The target is the cryptic POLO box 1 (CPB1) domain of human serine/threonine-protein kinase PLK4: TLRSITSPLVAHRLKPIRQKTKKAVVSILDSEEVCVELVKEYASQEYVKEVLQISSDGNTITIYYPNGGRGFPLADRPPSPTDNISRYSFDNLPEKYWRKYQYASRFVQLVRSK

The starting binder is an antibody Fv, with its heavy and light chains each numbered sequentially: VH: EVQLVQSGAEVKKPGSSVKVSCKASGGSSSYYIISWVRQAPGQGLEWMGAIVPIRDKTNYAQKFQGRVTITADESTSTAYMELSSLRSEDTAVYYCARSQIIDFYLEYWGQGTLVTVSS VL: NFMLTQPHSVSESPGKTVTISCTRSSGSIGGDFIQWYQQRPGSAPTTVIYEGTLKPSGVPDRFSGSIDSSSNSASLTISGLKTEDEADYYCQSSPFFSIPYIFGGGTKLTVL

Here is the predicted structure of the unmutated complex.
Amino acid sequence: TLRSITSPLVAHRLKPIRQKTKKAVVSILDSEEVCVELVKEYASQEYVKEVLQISSDGNTITIYYPNGGRGFPLADRPPSPTDNISRYSFDNLPEKYWRKYQYASRFVQLVRSK
Amino acid sequence: EVQLVQSGAEVKKPGSSVKVSCKASGGSSSYYIISWVRQAPGQGLEWMGAIVPIRDKTNYAQKFQGRVTITADESTSTAYMELSSLRSEDTAVYYCARSQIIDFYLEYWGQGTLVTVSS
Amino acid sequence: NFMLTQPHSVSESPGKTVTISCTRSSGSIGGDFIQWYQQRPGSAPTTVIYEGTLKPSGVPDRFSGSIDSSSNSASLTISGLKTEDEADYYCQSSPFFSIPYIFGGGTKLTVL
Repeated sequence: TLRSITSPLVAHRLKPIRQKTKKAVVSILDSEEVCVELVKEYASQEYVKEVLQISSDGNTITIYYPNGGRGFPLADRPPSPTDNISRYSFDNLPEKYWRKYQYASRFVQLVRSK
Repeated sequence: EVQLVQSGAEVKKPGSSVKVSCKASGGSSSYYIISWVRQAPGQGLEWMGAIVPIRDKTNYAQKFQGRVTITADESTSTAYMELSSLRSEDTAVYYCARSQIIDFYLEYWGQGTLVTVSS
Repeated sequence: NFMLTQPHSVSESPGKTVTISCTRSSGSIGGDFIQWYQQRPGSAPTTVIYEGTLKPSGVPDRFSGSIDSSSNSASLTISGLKTEDEADYYCQSSPFFSIPYIFGGGTKLTVL
């Protein structure tokens, strides 16, 4: 499968970037970590419901749910991690998060200079 | 919301080149892809290539490698597709389409530009 | 490198259900990346399914997408067929690491 032949993303030496899509915000942070914020809309306001924070070498994925899962208002940067976080290696990332990792990987590949 | 407006129809002789423009209005992101897709009469959609304008990063379908050049001018929000060494089988409607850089679908489409290659 | 194979044409009566298949020749179908486009005569394509099963705003509930890993295929299902559904339908996939978009050959749907 595509997953079985995929290497971890590499975000070293990329400048900070933040791009909003219809359902997510994808960022490269000052720390060279890559962040995917899953966004949902309530009453014309957008809230961050889930965050995947990926290390610059792509091997460590930290996942948290802002405000106990109630969400945090969308802002110019990701919400701070909560105490209740999950952390996985690339090789052990549960299938339900793989698609979000793929978004991050594609973003890094296509914004990187040739 | 983004709108894509393409240049008008063209009639070309075999062996010549054509350059089609695609001007975008709207949109707030610099991280997007402009793809070029053609459709010969009675035939299916055929992806020709794409550009990521902010990085000047191009990719071409192997069938068109060497004959197609895709460029973009961010100052005018316009992308261009140039196809050289035209043949009669290049007669087609040429579409530009735009997607966000992380999306896998072509969200906005131009109206199409008919290019007719005849002797 | 892979191809997406669709039936050349399908037809069905109003009110019935049709399924259009899209089979990937090599590698996993990658259901997260399969799109379906509808193209009416004389018009640019429009998206009816993206990322395997999701629908853009305004697409009727009778349109649905699915992925079958065992047959390495995606399907577009249209229930409660209407004459306005008569169009060409294209599946499309992109490889994970690049920007090329691969289209299926297209399927002409006739509503009789």

All structures and binding effects here are model predictions, so experiments might show something different.

With heavy Y31→S + heavy I102→L in place, predicted binding probably falls below that of the starting design, our first parent. In CDR-H1, heavy Y31 rests against target I17, Q19 and V111, whereas serine only hydrogen bonds to Q19. In CDR-H3, leucine keeps the isoleucine's contacts with target T21 and F107 and adds V26. Either substitution could be responsible, and neither is kept.

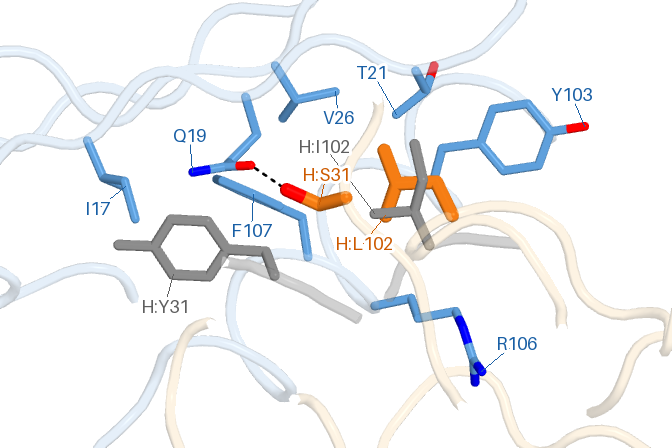
Heavy Y31→S + heavy I102→L, with old side chains in gray, new ones in orange, and target residues including I17, Q19, T21 and F107 in blue. The close-ups each come from a single predicted structure, whose polar contacts are dashed; a bond that most other predictions lack is treated as absent in the text.

Carrying heavy F104→L, the binder probably binds worse than the parent in the model. This CDR-H3 phenylalanine lies against Y103 and R106 on the target helix. Leucine reaches only R106, which suggests that the broad ring covers this surface better.

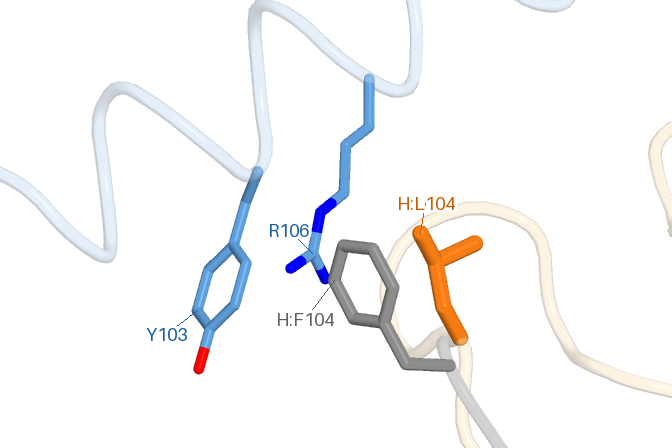
Heavy F104→L beside target Y103 and R106.

As long as heavy S29→N is included, the binder is expected to track the parent closely. Serine only grazes target Q19, while asparagine settles against it. Heavy Y31 loses its own packing there, however, so one contact may simply replace another. The parent stays.

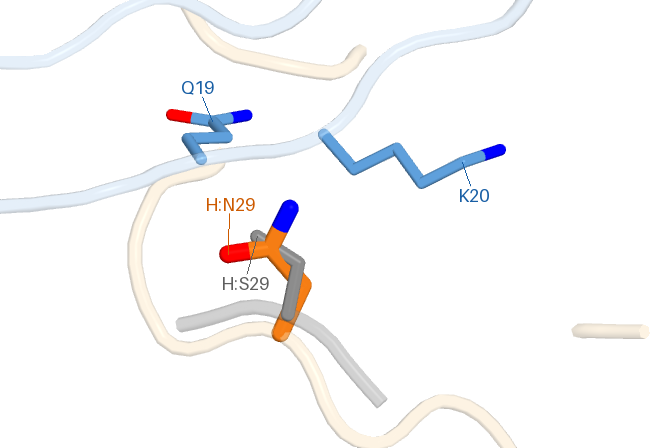
Heavy S29→N near target Q19 and K20.

Relative to the parent, heavy Y31→S alone probably makes for a poorer predicted binder. Serine hydrogen bonds to target Q19 and the backbone of K20, but gives up I17 and V111. Extra polar contacts apparently do not repay the loss of a ring covering hydrophobic side chains.

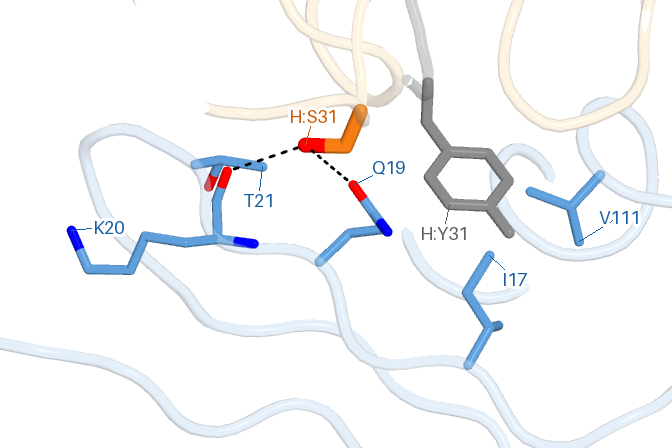
Heavy Y31→S with target I17, Q19, K20 and V111.

With heavy Y31→N in place, predicted binding falls. The model cannot place this candidate reliably, so there are no new contacts to interpret. Like serine, asparagine lacks the aromatic surface that meets target I17 and V111, a plausible shared weakness.

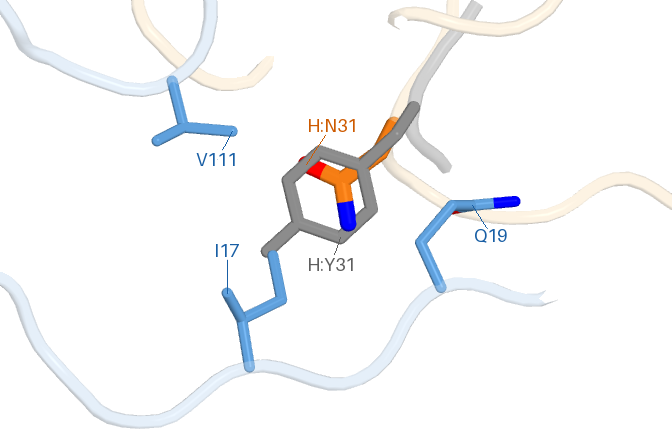
Heavy Y31→N with target I17, Q19 and V111.

Carrying light D32→E, the binder is predicted to bind better than the parent. The CDR-L1 aspartate has no stable contact with the target. Glutamate lies against target L2 and S4 and hydrogen bonds to the side chain and backbone of S4. The charge is unchanged, so engaging this N-terminal loop may explain the gain. This candidate becomes the parent.

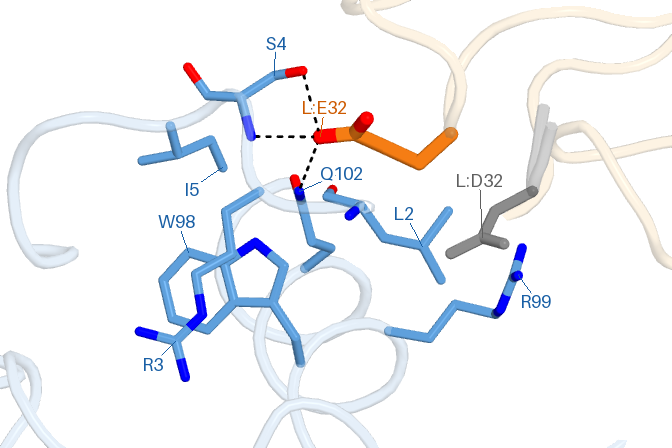
Light D32→E near target L2, S4, R99 and Q102.

As long as heavy D103→E + light E32→N are included, the binder is expected to outbind the parent. Heavy position 103 trades a salt bridge with target K23 for packing against target Y103. Light N32 gives up the glutamate's hold on target L2 and S4 and only brushes R99, Q102 and R106. These contacts do not readily explain the gain, and neither substitution can be credited alone. Both pass into the new parent.

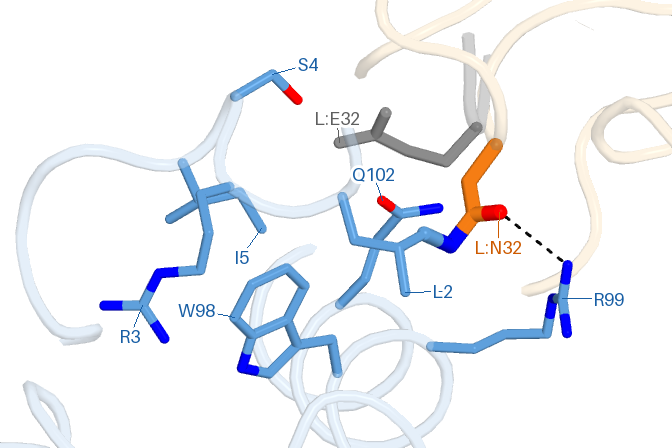
Light E32→N near target L2, S4, R99 and Q102.

Relative to the parent, heavy Y31→H + light S94→E makes for a far poorer predicted binder. In the parent, the tyrosine covers target I17, Q19 and V111, and the backbone of light S94 in CDR-L3 hydrogen bonds to target R106. The candidate has no dependable modelled arrangement, so the damage could come from either site.

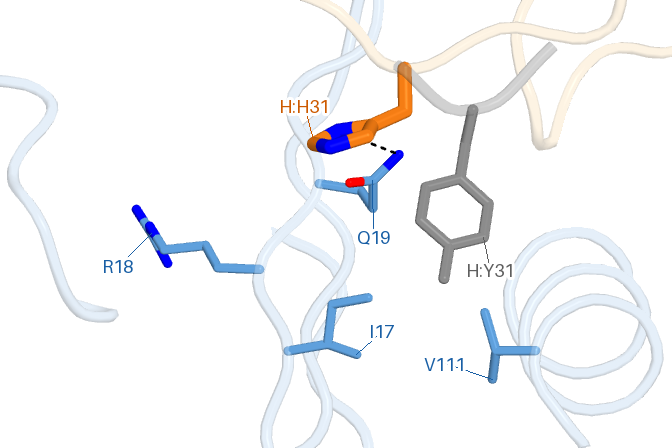
Heavy Y31→H with target I17, R18, Q19 and V111.

With heavy I102→L + light G30→L in place, predicted binding falls sharply. Heavy L102 retains target T21 and Y103 but loses V26 and the backbone hydrogen bond to R106. Light L30 merely skims target L2, R3 and S4. Altered branching in CDR-H3 or the loss of a flexible glycine in CDR-L1 could each be costly.

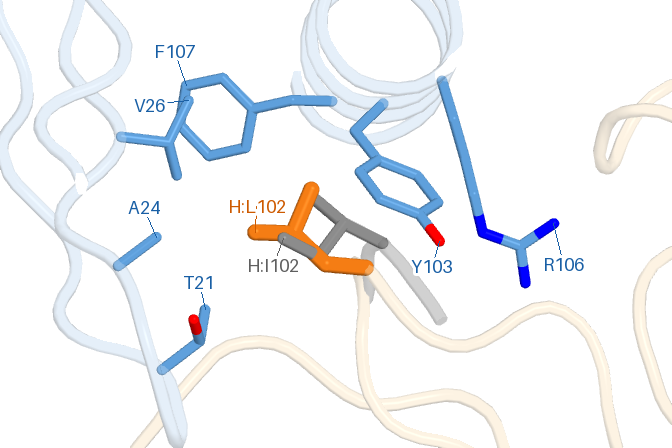
Heavy I102→L among target T21, V26, Y103 and R106.

Carrying light F33→I, the binder is predicted to bind far worse than the parent. The phenylalanine sits against target S4 and Q102, while isoleucine makes only glancing contact with target R99, and the binder shifts position. The ring seems to help seat the light chain between the target's N-terminal loop and helix.

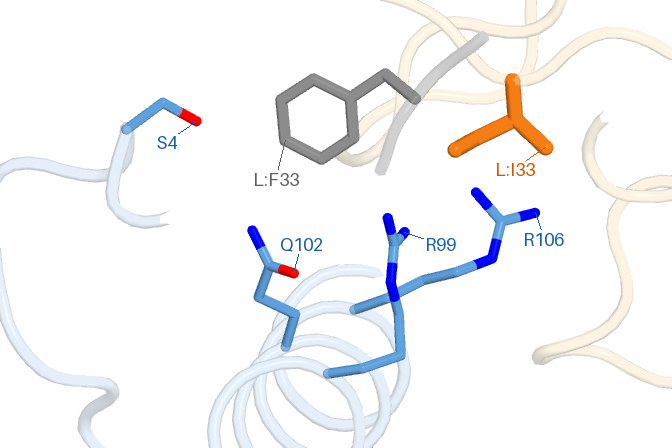
Light F33→I with target S4, R99, Q102 and R106.

As long as heavy K57→R is included, the binder is expected to underperform the parent by a wide margin. This CDR-H2 lysine hydrogen bonds to the target backbone at Q109 and R112, where the helix ends. Arginine keeps the Q109 bond and leans on target L110 but loses R112. Since both residues are positive, the geometry of the donor probably matters.

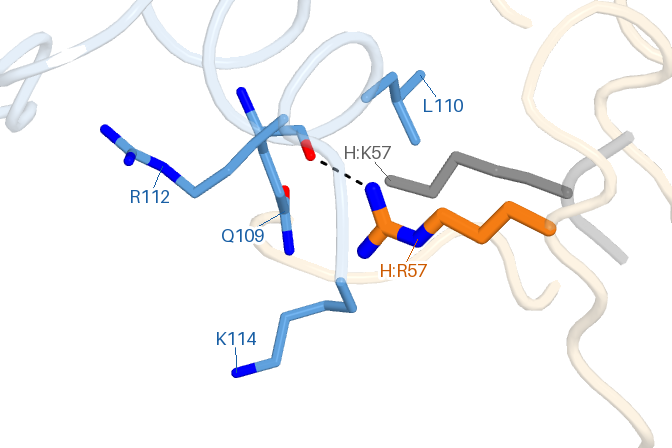
Heavy K57→R near target Q109, L110 and R112.

Relative to the parent, heavy K57→N + light T53→Q makes for a much poorer binder in the model. No reliable placement emerges. Asparagine may be too short to reproduce the lysine's bonds to target Q109 and R112. Light T53 only brushes target R99 in the parent, though its replacement may also contribute.

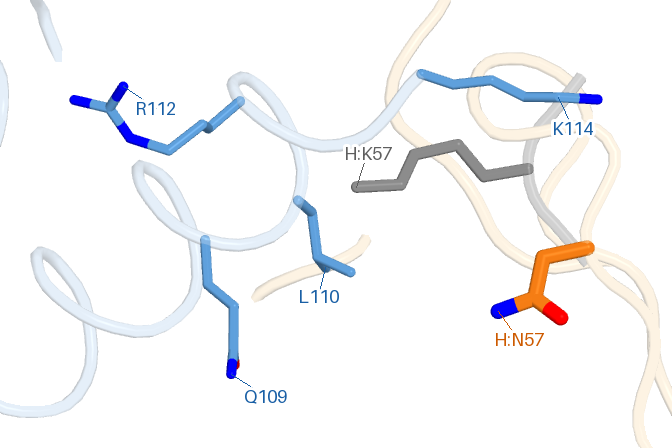
Heavy K57→N near target Q109, R112 and K114.

With heavy R55→W + heavy F104→D in place, predicted binding drops steeply. Tryptophan presses against target L110, V111 and K114, where arginine made little contact. Aspartate forms a salt bridge with target R106 in place of the phenylalanine's packing against R106 and L110. The new contacts look attractive, but losing the ring, along with the bonds from heavy K57 to target Q109 and R112, may outweigh them.

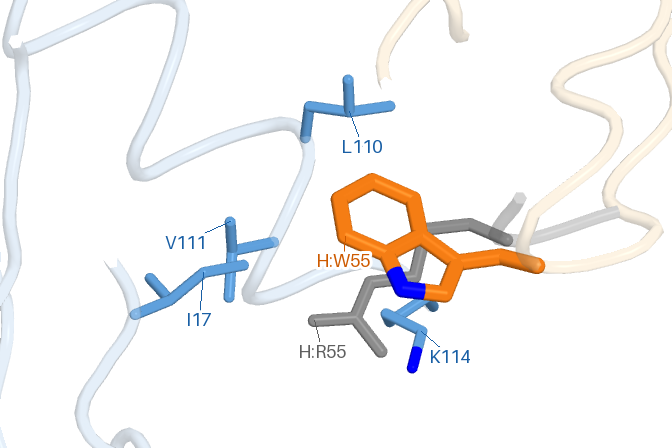
Heavy R55→W with target I17, L110, V111 and K114.

Carrying heavy K57→V + light L54→Q, the binder is predicted to bind much worse than the parent. Valine touches target K114, but its side chain cannot donate hydrogen bonds to Q109 or R112. In CDR-L2, glutamine loosens the contact that leucine made with target R99. The result fits a need for the lysine without isolating it.

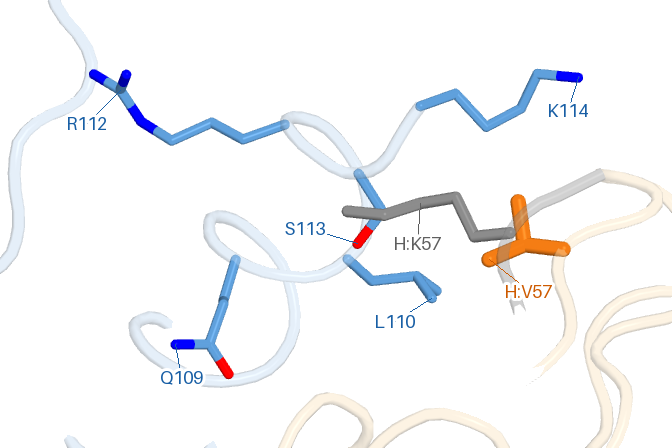
Heavy K57→V near target Q109, R112 and K114.

As long as heavy F104→L is included, now on the current parent, the binder is expected to underperform. Here the phenylalanine spans target R106 and L110, and leucine again holds only R106. Seeing the same direction in both backgrounds suggests that hydrophobicity alone does not replace the ring.

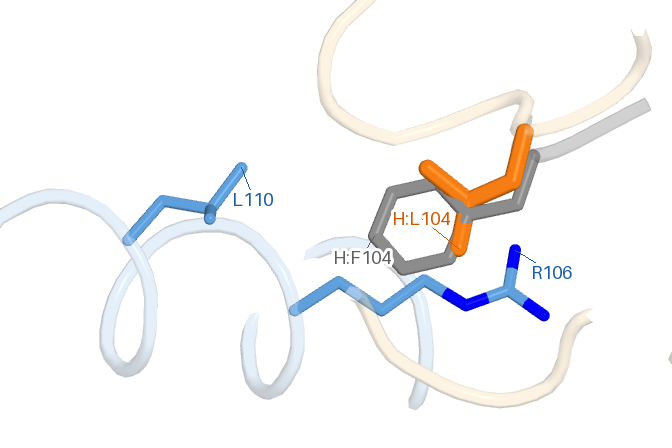
Heavy F104→L beside target R106 and L110.

Relative to the parent, heavy F104→T + light F97→S makes for a far weaker predicted binder. Both phenylalanines contact target L110, with the heavy one also against R106 and the light one bonding through its backbone to Q109. Their small polar replacements scarcely reach the target, and the binder moves. Removing so much nonpolar surface probably loosens its seat on the helix.

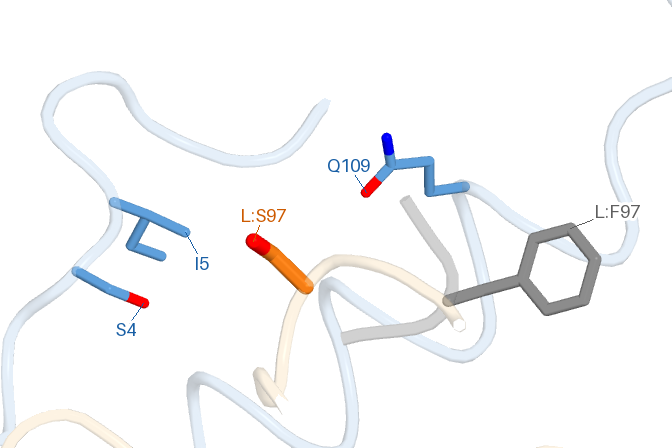
Light F97→S near target S4, I5 and Q109, with the old binder laid onto the new pose.

With heavy Q100→D in place, predicted binding rises. Aspartate keeps the glutamine's hydrogen bond to the backbone of target K22, although it no longer lies against that residue. A negative charge near target K22 and K23 may help, but the aspartate shows no salt bridge, so this remains an inference. This candidate becomes the parent.

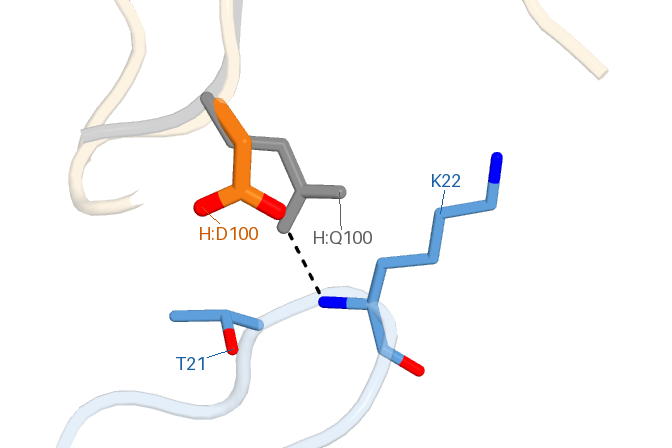
Heavy Q100→D beside target T21 and K22.

Carrying light S94→R, the binder is predicted to bind far worse than the parent. The backbone hydrogen bond to target R106 disappears, and heavy K57 loses its bonds to target Q109 and R112. A bulky side chain may disturb how CDR-L3 sits, which would also fit the earlier candidate containing light S94→E.

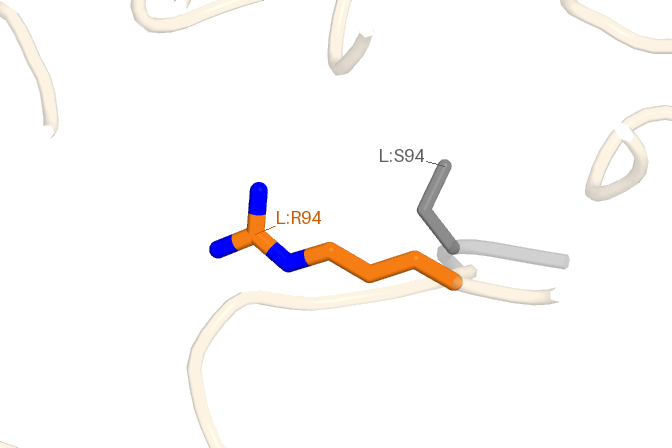
Light S94→R, with no target residue close enough to be drawn.

As long as light L54→R is included, the binder is expected to stay level with the parent. Arginine preserves the contact with target R99 and adds a hydrogen bond to target Y103. It also brings a positive charge close to R99, and the repulsion may cancel the benefit. The substitution is not kept.

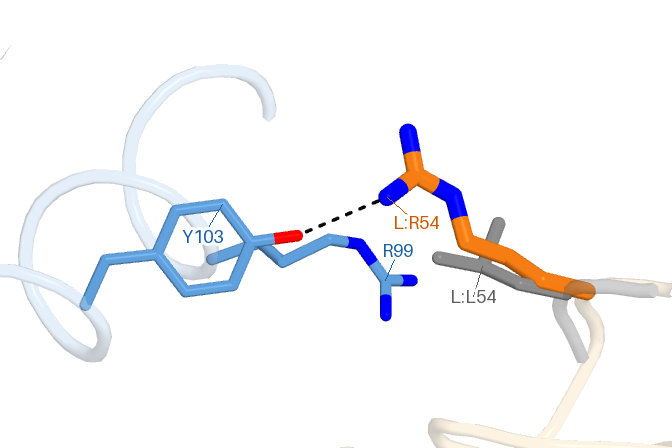
Light L54→R beside target R99 and Y103.

The best design overall carries heavy Q100→D + heavy D103→E + light D32→N and is predicted to bind far better than the start: VH: EVQLVQSGAEVKKPGSSVKVSCKASGGSSSYYIISWVRQAPGQGLEWMGAIVPIRDKTNYAQKFQGRVTITADESTSTAYMELSSLRSEDTAVYYCARSDIIEFYLEYWGQGTLVTVSS VL: NFMLTQPHSVSESPGKTVTISCTRSSGSIGGNFIQWYQQRPGSAPTTVIYEGTLKPSGVPDRFSGSIDSSSNSASLTISGLKTEDEADYYCQSSPFFSIPYIFGGGTKLTVL

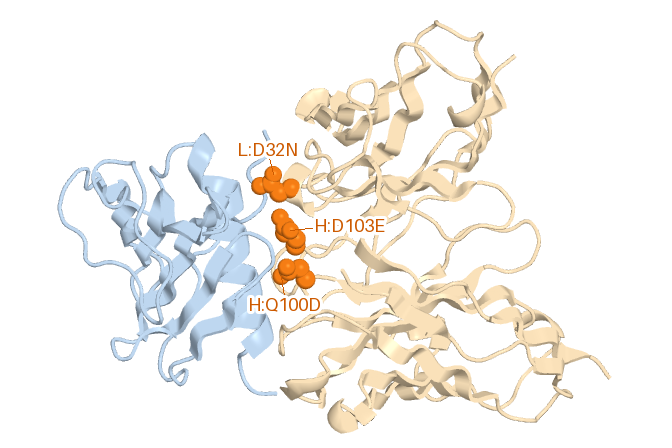
The final complex, with the target in pale blue, the binder in pale orange, and side chains that differ from the start as orange spheres.

The predictions favor a binder that covers the target's helix and neighboring strands with large nonpolar side chains. In the confidently modelled final interface, heavy Y31 covers target I17, Q19, L110 and V111, heavy F104 lies against target R106, and light F33 meets target S4, I5 and Q102. Each fares best with its original aromatic ring. Heavy I101, heavy I102 and light F96 add further packing, though none is tested alone.

Around this core, the predictions favor precisely placed polar groups. Heavy position 57 prefers lysine, which bonds to the target backbone at Q109 and R112, and light position 94 prefers its small serine, whose backbone meets target R106. Acidic residues at heavy 100, 103 and 107 face target K22 and K23, while light E51 forms salt bridges with target R99 and R106. Light position 32 suits a polar residue that engages the target: its final asparagine hydrogen bonds to S4, R99 and Q102, though its benefit is seen only together with heavy E103.

The predictions disfavor shrinking the interface aromatics, putting a long charged residue at light 94, and replacing heavy K57, even with arginine. They also give little reason to add a hydrogen bond or salt bridge when it costs aromatic packing or brings like charges together.